# Tuning an antibody Fv against an actinomycete CAP domain

The target, a CAP domain-containing protein from Actinomycetes: MTSLEKQVFDNVNAQRTANGCAALVVDASLQKAAHDYAAEMVRTHNFSHTSASGKSPTDRVKDAGYTRGGVGENIAMGFEGDPNGVVNNATYGWMSSSGHRANILNCGYTRTGVGYDSGNIDPNYADGSWVQVFG

The starting Fv: VH: QVQLVESGGNVVQPGRSLRLSCTASGFTIDSYDTHWVRQAPDKGLEWVAIIKPEDDDKFYADSVKGRFTISRDNSKDTLYLQMNSLRAEDTAVYYCAKGHSELVTMSPFDVWGQGTTVTVSS VL: DIQMTQSPSTLSASVGDRVTITCRASQSVLKLLAWYQQKPGKAPKLLIYKASILESGVPSRFSGSGSGTEFTLTISGLQPDDFATYYCQQLYSLHTFGQGTKVEIK

In silico complex, binder last:
């Protein structure tokens, strides 16, 4: 887990504990899946929960060795070098999106991984690629 | 051709309500961030509100929060601004605007309507 | 809210001049800065986004630079069509505009 990935992890856990959920722990397989997918979205110019090769978040965590079921995924494009923004930005942060917020505040999740790539997914858009997977 | 057309501007007394409409053509309104921006006479631009595609998340400038509501009707490709408890300082030309990219975040505004005028006076 | 401060508020210039307008953000907006041109009685027109990328159809005499909190719009070789008011806008959160810079004929 890189410094910027850890800062997102810490920001997400701060939101969880403030809202009555237990802090998540890092899972090595979820971490590998999240890190690799953040880079893959940049490389393939594909911003989607479905990869360019047709894999779902469940498929990607399984390929990374995760054996538990019930995964969730948050992705973001932009926020280069801005871990607080990706979680907490008042307009575009994950906590300001009902679907992304629901994943962060799902107290049933106990494990996570966070991925970041500084590259560009869409040349007409801001740099940065972020993935968080939950399990 | 991509176009936005506002309507519904009027002269109203303080405390009254008004509903603005913005009809889109040449694109589907639920595929982009869409915004209201206003400009008071001889003043600069002030961003007012956004409605995000798909999940309909809505955000407002502090100056209008609690009084204005942005919404849309995807079947008519129409954006709305419901303005309640109008004040003199709400007097402005109101523009609707479209985000540049179908990918949903942090887009500049590439298409603007021509504006509709709201005047709030006694 | 992120405050955007433009300078100058007004400048006088002649055709052919090089004009520079600055925009300062109260906090970092990364490179999420757009520039617009507006003429009296007209809607704004997008010139530049992502701080430095020209919108399609915008003349190459317009350029933008900057990141973080400090940004500039430059017009090299001012033309008669360029006498207008220019606005910066941050795109990071809640999309606030600068107060505008009016470019007038000298």
């Amino acid at each position: 887990m890189t410094s910027l990935e850890k800062q997102v992890f810490d920001n997400v856990n701060a939101q969880r504990t403030a809202n009555g959920c237990a802090a998540l722990v890092v899972d090595a397989s979820l971490q590998k899946a999240a890190h690799d997918y953040a880079a893959e979205m940049v490389r393939t110019h594909n911003f989607s929960h479905t990869s360019a090769s047709g894999k779902s978040p469940t498929d990607r965590v399984k390929d990374a060795g995760y054996t538990r079921g019930g995964v969730g995924e948050n992705i973001a494009m932009g926020f280069e070098g801005d871990p607080n923004g990706v979680v907490n930005n008042a307009t575009y942060g994950w906590m300001s999106s009902s679907g992304h917020r629901a994943n962060i505040l799902n107290c049933g999740y106990t494990r996570t991984g966070v991925g970041y790539d500084s590259g560009n997914i869409d040349p007409n858009y801001a740099d940065g690629s972020w993935v968080q997977v939950f399990g | 051709q991509v176009q936005l057309v506002e309507s519904g501007g009027n002269v109203v007394q303080p405390g009254r309500s008004l509903r603005l409409s913005c009809t889109a053509s040449g694109f589907t309104i639920d595929s982009y961030d869409t915004h209201w921006v206003r400009q008071a006479p001889d003043k600069g631009l002030e961003w007012v509100a956004i409605i995000k595609p798909e999940d309909d998340d809505k955000f407002y400038a502090d100056s209008v929060k609690g009084r204005f509501t942005i919404s849309r009707d995807n079947s008519k490709d129409t954006l709305y601004l419901q303005m309640n408890s109008l004040r003199a300082e709400d007097t402005a030309v109101y523009y609707c605007a479209k985000g540049h990219s179908e990918l949903v975040t942090m887009s500049p505004f590439d298409v603007w309507g021509q504006g509709t005028t709201v005047t709030v006076s006694s | 809210d992120i405050q955007m401060t433009q300078s100058p508020s007004t400048l006088s210039a002649s055709v052919g001049d090089r004009v520079t307008i600055t925009c300062r953000a109260s906090q970092s907006v990364l490179k999420l800065l757009a520039w617009y041109q507006q003429k009296p009685g007209k809607a704004p027109k997008l010139l530049i986004y992502k701080a430095s990328i020209l919108e399609s159809g915008v003349p190459s005499r317009f350029s933008g630079s900057g990141s973080g909190t400090e940004f500039t719009l430059t017009i090299s070789g001012l033309q008669p069509d360029d006498f207008a008011t220019y606005y910066c806008q941050q795109l990071y959160s809640l999309h606030t505009f600068g107060q505008g810079t009016k470019v007038e004929i000298k």

The site consisted mostly of loops. Target Y92 lay between VH and VL CDR-L3, while F79 and Y125 offered further aromatic surface. CDR-H2 reached S96 and S98, and VL met the acidic D82 and D127.

Antibody residues are marked VH or VL, and unmarked residues belong to the target. Numbering is sequential along each chain. Every structure and binding effect described here was computed, not measured.

## Trial 1: VH H35I and VH S101Y

VH H35 only grazed Y92, and VH S101 grazed D122. Introduced into the starting Fv, the mutations gave a severely compromised predicted affinity. VH Y101 packed against N124, VH I35 made no stable contact, and Y92 rested on VH D33 instead of VH I50. Disturbing the surroundings of Y92 may have outweighed the added contact.

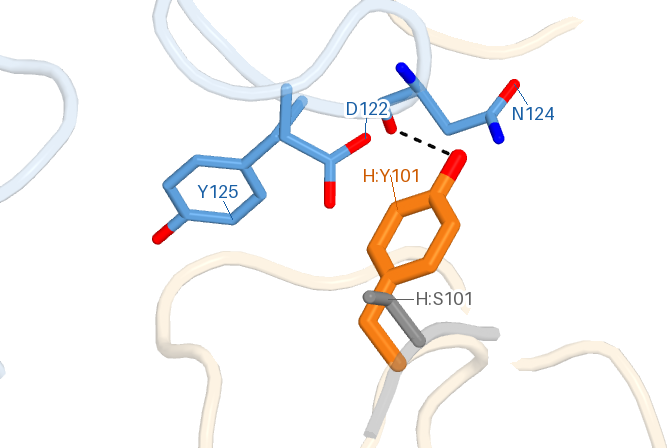
VH S101Y beside target D122, N124 and Y125, with the old side chain gray, the new one orange and the target blue. Each close-up shows one of several predicted models, with close polar atoms joined by dashes; the discussion ignores those that don't recur across predictions.

## Trial 2: VH D55L and VH M106W

VH D55 skimmed S97 and S98, while VH M106 lay against F79, Y92 and Y125, its backbone hydrogen-bonded to Y125. The model suggested that these mutations left affinity far lower. VH L55 touched S98, and the tryptophan added M77 and G78. However, the backbone bond disappeared and VL L30 lost F79 and D82, perhaps through crowding by the indole.

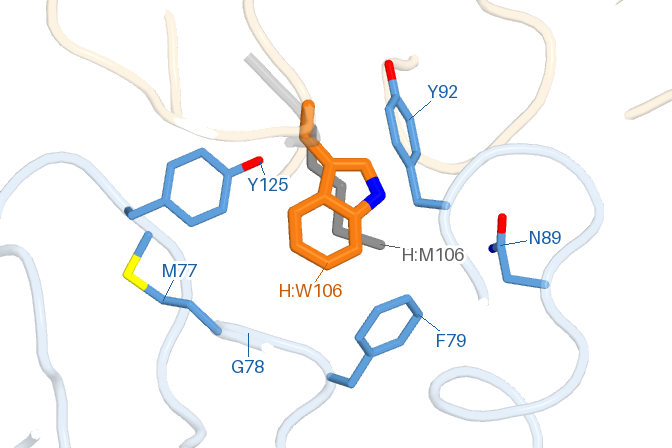
VH M106W among target M77, G78, F79, Y92 and Y125.

## Trial 3: VH I50E and VH L103W

VH I50 packed against Y92, and VH L103 against M77. With both mutations in place, the target was predicted to be engaged far worse than by the working design, still the starting Fv. The glutamate kept the packing and hydrogen-bonded to Y92, but the tryptophan found no stable partner. Burying a charge or losing M77 could each have been costly.

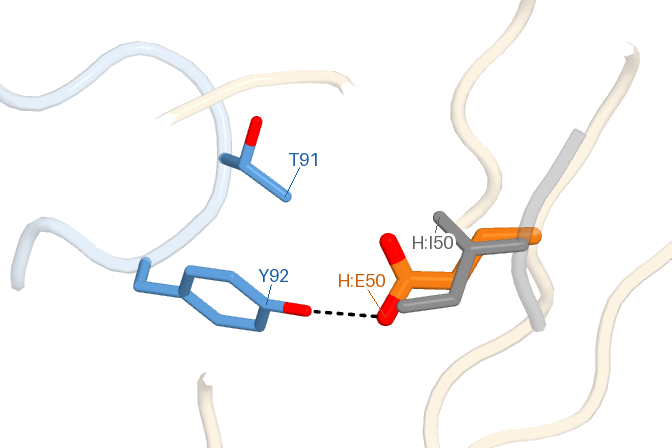
VH I50E next to target T91 and Y92.

## Trial 4: VL L30P and VL Y92K

Both original residues touched F79 and D82, and VL Y92 also hydrogen-bonded to D82 and, through its backbone, N89. The pair gave a badly compromised computed affinity. The Fv could not be placed reliably, so lost cover over F79 is only a possible explanation.

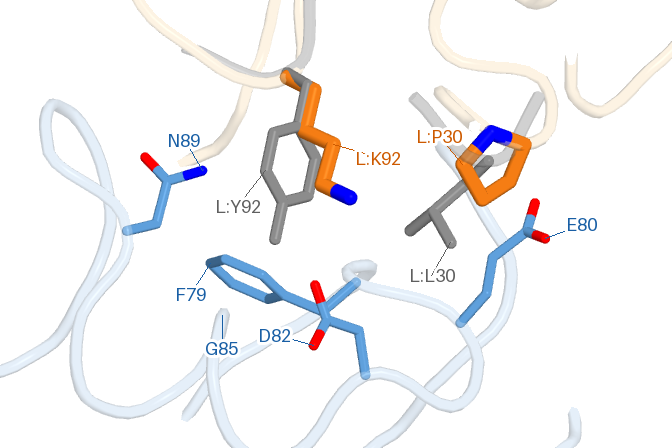
VL Y92K and VL L30P with target F79, D82 and N89.

## Trial 5: VH D57T, VH T105L and VL Y92D

VH D57 hydrogen-bonded to the S98 backbone, VH T105 touched Y92 and bonded to Y125, and VL Y92 contacted F79, D82 and N89. The model put affinity far lower after these mutations. No trustworthy binding geometry emerged to show why, although each removed a hydrogen-bonding side chain.

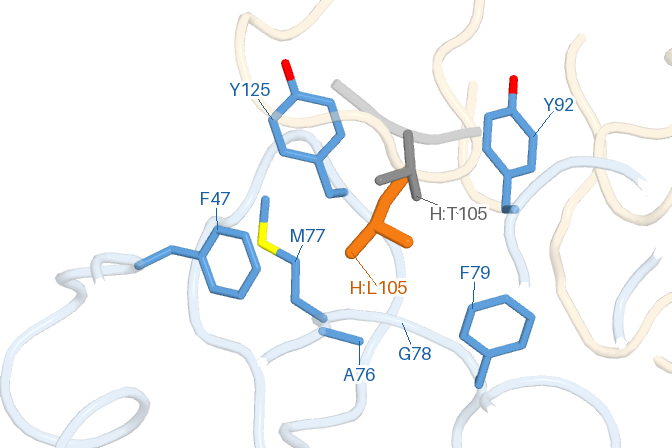
VH T105L with target M77, F79, Y92 and Y125.

## Trial 6: VH S107T and VL H95N

VH S107 hardly reached Y125, while VL H95 packed against and hydrogen-bonded to target Y92. With these mutations, predicted engagement was better, and this became the working design. The threonine packed against Y125, plausibly through its extra methyl, and the smaller asparagine retained the Y92 bond. Together they apparently offset lost hydrogen bonds from VH D33 to Y92 and VH M106 to Y125.

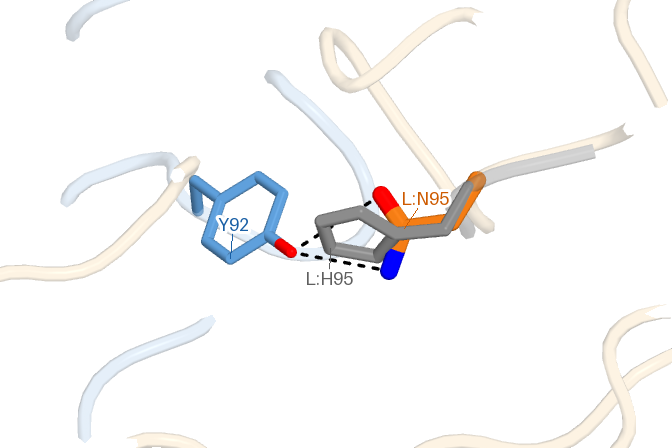
VL H95N beside target Y92.

## Trial 7: VH T105P and VL L32Y

VH T105 rested on Y92 and bonded through its backbone to Y125, and VL L32 touched A126. Introduced together, the mutations improved predicted affinity and were carried forward. The proline kept the Y92 contact, while the tyrosine kept A126 and hydrogen-bonded to E80 and the F79 backbone. VH H100 and VL Y49 gained packing against Y125, although VL Y49 and VL K50 each lost a hydrogen bond. The hydroxyl's reach, a stiffer CDR-H3, or both may have helped.

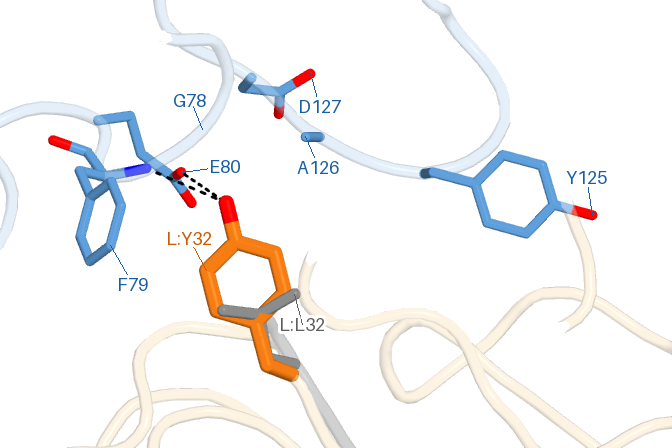
VL L32Y near target F79, E80 and A126.

## Trial 8: VL Y92R and VL N95I

VL Y92 covered F79 and bonded to D82 and N89, while VL N95 bonded to target Y92. The model suggested that the pair left affinity much lower. Arginine formed a salt bridge with D82, but both it and VL L30 lost F79, and isoleucine made no lasting contact. Charge pairing seemingly could not replace the lost packing and hydrogen bonding.

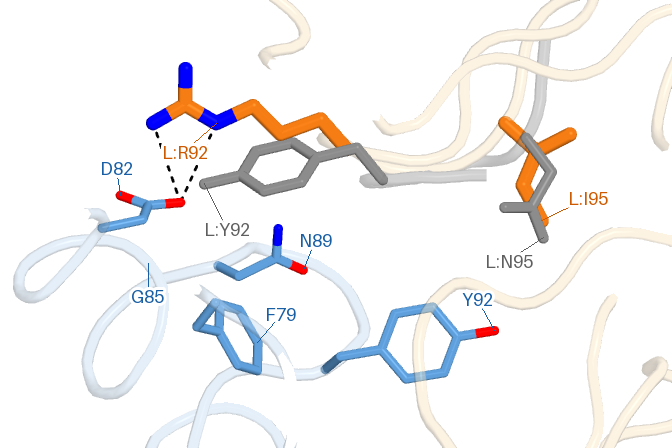
VL Y92R and VL N95I with target F79, D82, N89 and Y92.

## Trial 9: VH P108S and VL Y49F

VH P108 lay against Y125, and the framework residue VL Y49 against N124 and Y125. With both mutated, the target was predicted to be held less well than by the working design. Phenylalanine preserved both contacts, whereas serine only brushed Y125, and VL K50 lost its bond to the P123 backbone. Losing the proline ring seemed the likelier cause, though it was not tested alone.

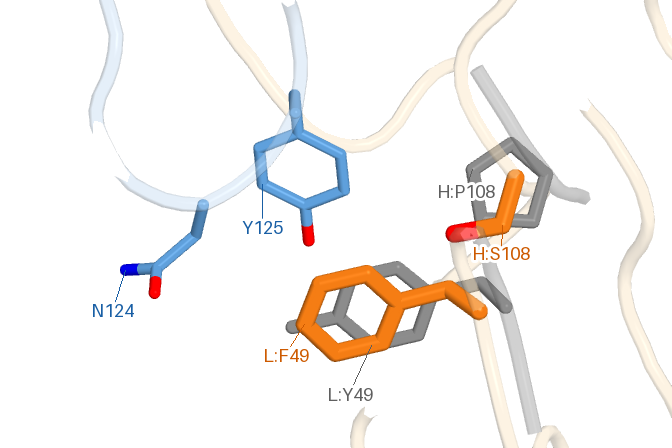
VL Y49F and VH P108S beside target N124 and Y125.

## Trial 10: VH T107S and VL S93P

VH T107 packed against Y125, and VL S93 hydrogen-bonded to T91. These mutations compromised modelled affinity. The serine lost Y125, while the proline bonded to T91 through its backbone. Other contacts shifted too, with VL L30 leaving F79. The result fitted a useful role for the threonine methyl without isolating it.

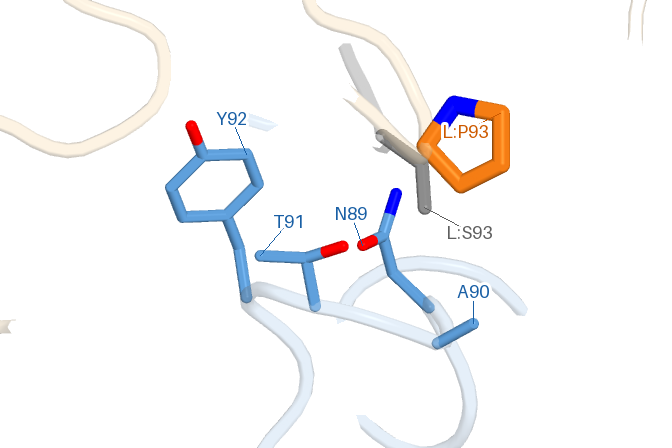
VL S93P near target N89, A90, T91 and Y92.

## Trial 11: VH D55L and VH D57F

VH D55 now touched S98 and bonded to the G99 backbone, while VH D57 touched S97 and bonded to both backbone and side chain of S98. In the model, the mutations left affinity far lower. Phenylalanine spread over S96 to S98, but leucine lost contact and the hydrogen bonds vanished. This polar patch probably suited small acceptors better than hydrophobic bulk.

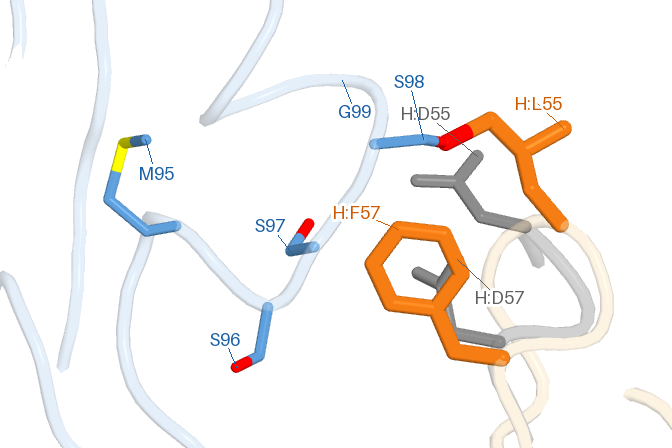
VH D57F and VH D55L along target S96, S97, S98 and G99.

## Trial 12: VL L30K and VL Y49T

VL L30 touched F79, and VL Y49 spanned N124 and Y125. With these mutations in place, computed engagement was worse than the working design's. Lysine touched D82 instead of F79, without a salt bridge, and threonine retained only Y125. VH S101 and VH V104 also lost Y125, so thinner packing around the target's rings was a plausible cause.

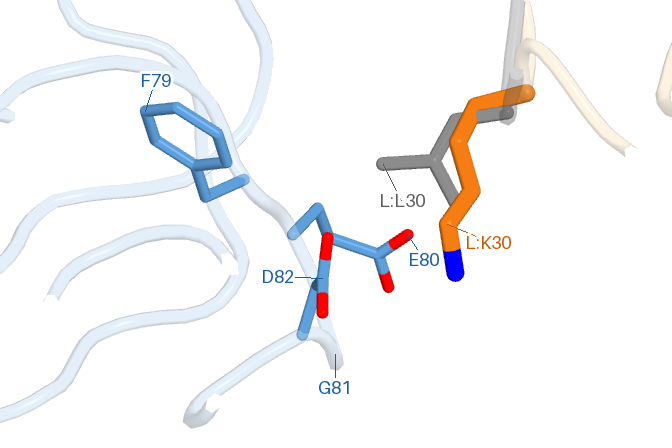
VL L30K near target F79, E80 and D82.

## Trial 13: VH V104P, VH P105T and VH T107G

VH V104 contacted M77 and Y125, VH P105 contacted Y92, and VH T107 contacted Y125. Together the mutations gave a sharply reduced predicted affinity. The new proline met F47, threonine met M77, and glycine held nothing. These positions thus released both tyrosines, suggesting an unfavorably reshaped CDR-H3.

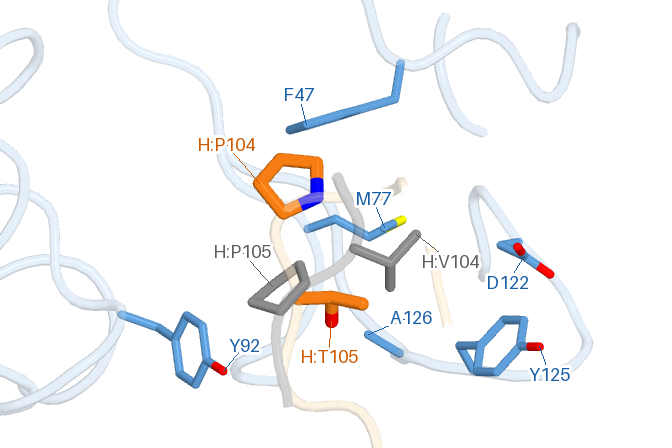
VH P105T and VH V104P with target F47, M77, Y92 and Y125.

## Trial 14: VH H35L, VL Y32M and VL K50Y

VH H35 grazed Y92, and VL Y32 touched A126 and bonded to F79 and E80. VL K50 touched Y125, bonded to the P123 backbone and paired with D127. The model suggested much lower affinity after these mutations. VL M32 and VL Y50 both packed around Y125, VH L35 made no stable contact, and VH I50 lost T91 and Y92. The new packing probably could not repay the missing hydrogen bonds and salt bridge.

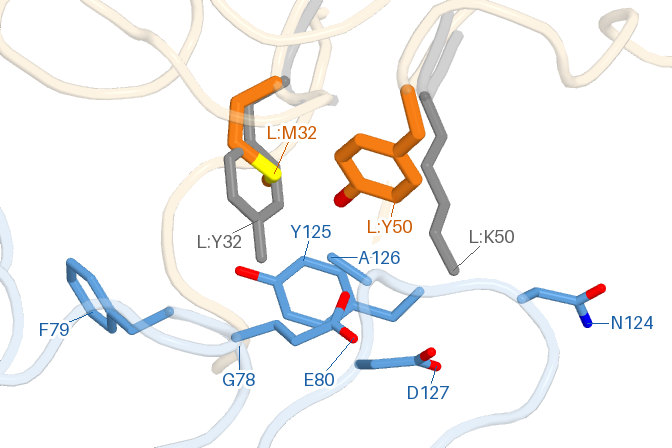
VL K50Y and VL Y32M with target F79, E80, N124, Y125 and D127.

## Trial 15: VH H100A, VH V104A and VL I53K

VH H100 packed against and bonded to Y125, VH V104 touched M77 and Y125, and VL I53 touched N124. With these mutations, the target was predicted to be engaged better than by the working design, and all were kept. VH A100 still touched Y125, VH A104 kept M77, VL K53 kept N124, and VH L103 gained F47. Smaller side chains may have let the loop settle, but the contacts did not clearly explain the gain.

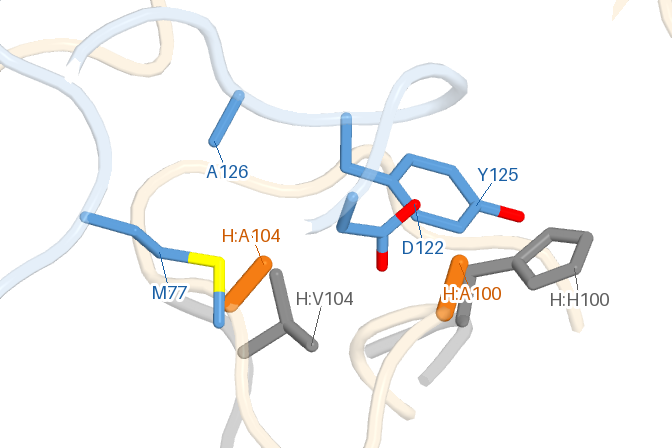
VH V104A and VH H100A near target M77, D122 and Y125.

## The resulting design

The best design combined trials 6, 7 and 15: VH H100A, VH V104A, VH T105P, VH S107T, VL L32Y, VL I53K and VL H95N. Its predicted binding was far better than the starting Fv's, with a confidently modelled interface.

Its sequence: VH: QVQLVESGGNVVQPGRSLRLSCTASGFTIDSYDTHWVRQAPDKGLEWVAIIKPEDDDKFYADSVKGRFTISRDNSKDTLYLQMNSLRAEDTAVYYCAKGASELAPMTPFDVWGQGTTVTVSS VL: DIQMTQSPSTLSASVGDRVTITCRASQSVLKYLAWYQQKPGKAPKLLIYKASKLESGVPSRFSGSGSGTEFTLTISGLQPDDFATYYCQQLYSLNTFGQGTKVEIK

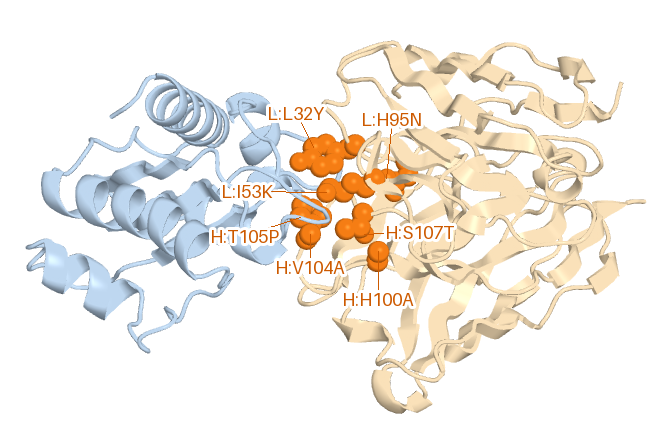
The final complex, with the target pale blue, the Fv pale orange and side chains that differ from the start as orange spheres.

## What this target wants from a binder

Because mutations always came in groups, preferences at single positions remain inferences. The predictions favored compact CDR-H3 side chains around M77, Y92 and Y125: alanine at VH 100 and 104, proline at VH 105 and 108, and threonine at VH 107, alongside the flexible VH M106. They also favored nonpolar VH I50 and hydrogen-bonding VL N95 at target Y92, with VL L30 and VL Y92 covering F79.

Around that core, the preferred polar partners were VH D55 and VH D57 at S98 and G99, VL Y32 at E80 and the F79 backbone, and VL K50 opposite D127. The predictions argued against combinations that put bulky aromatics into CDR-H3, placed charges at VH 50, VL 30 or VL 92, or traded these polar partners for hydrophobic contact.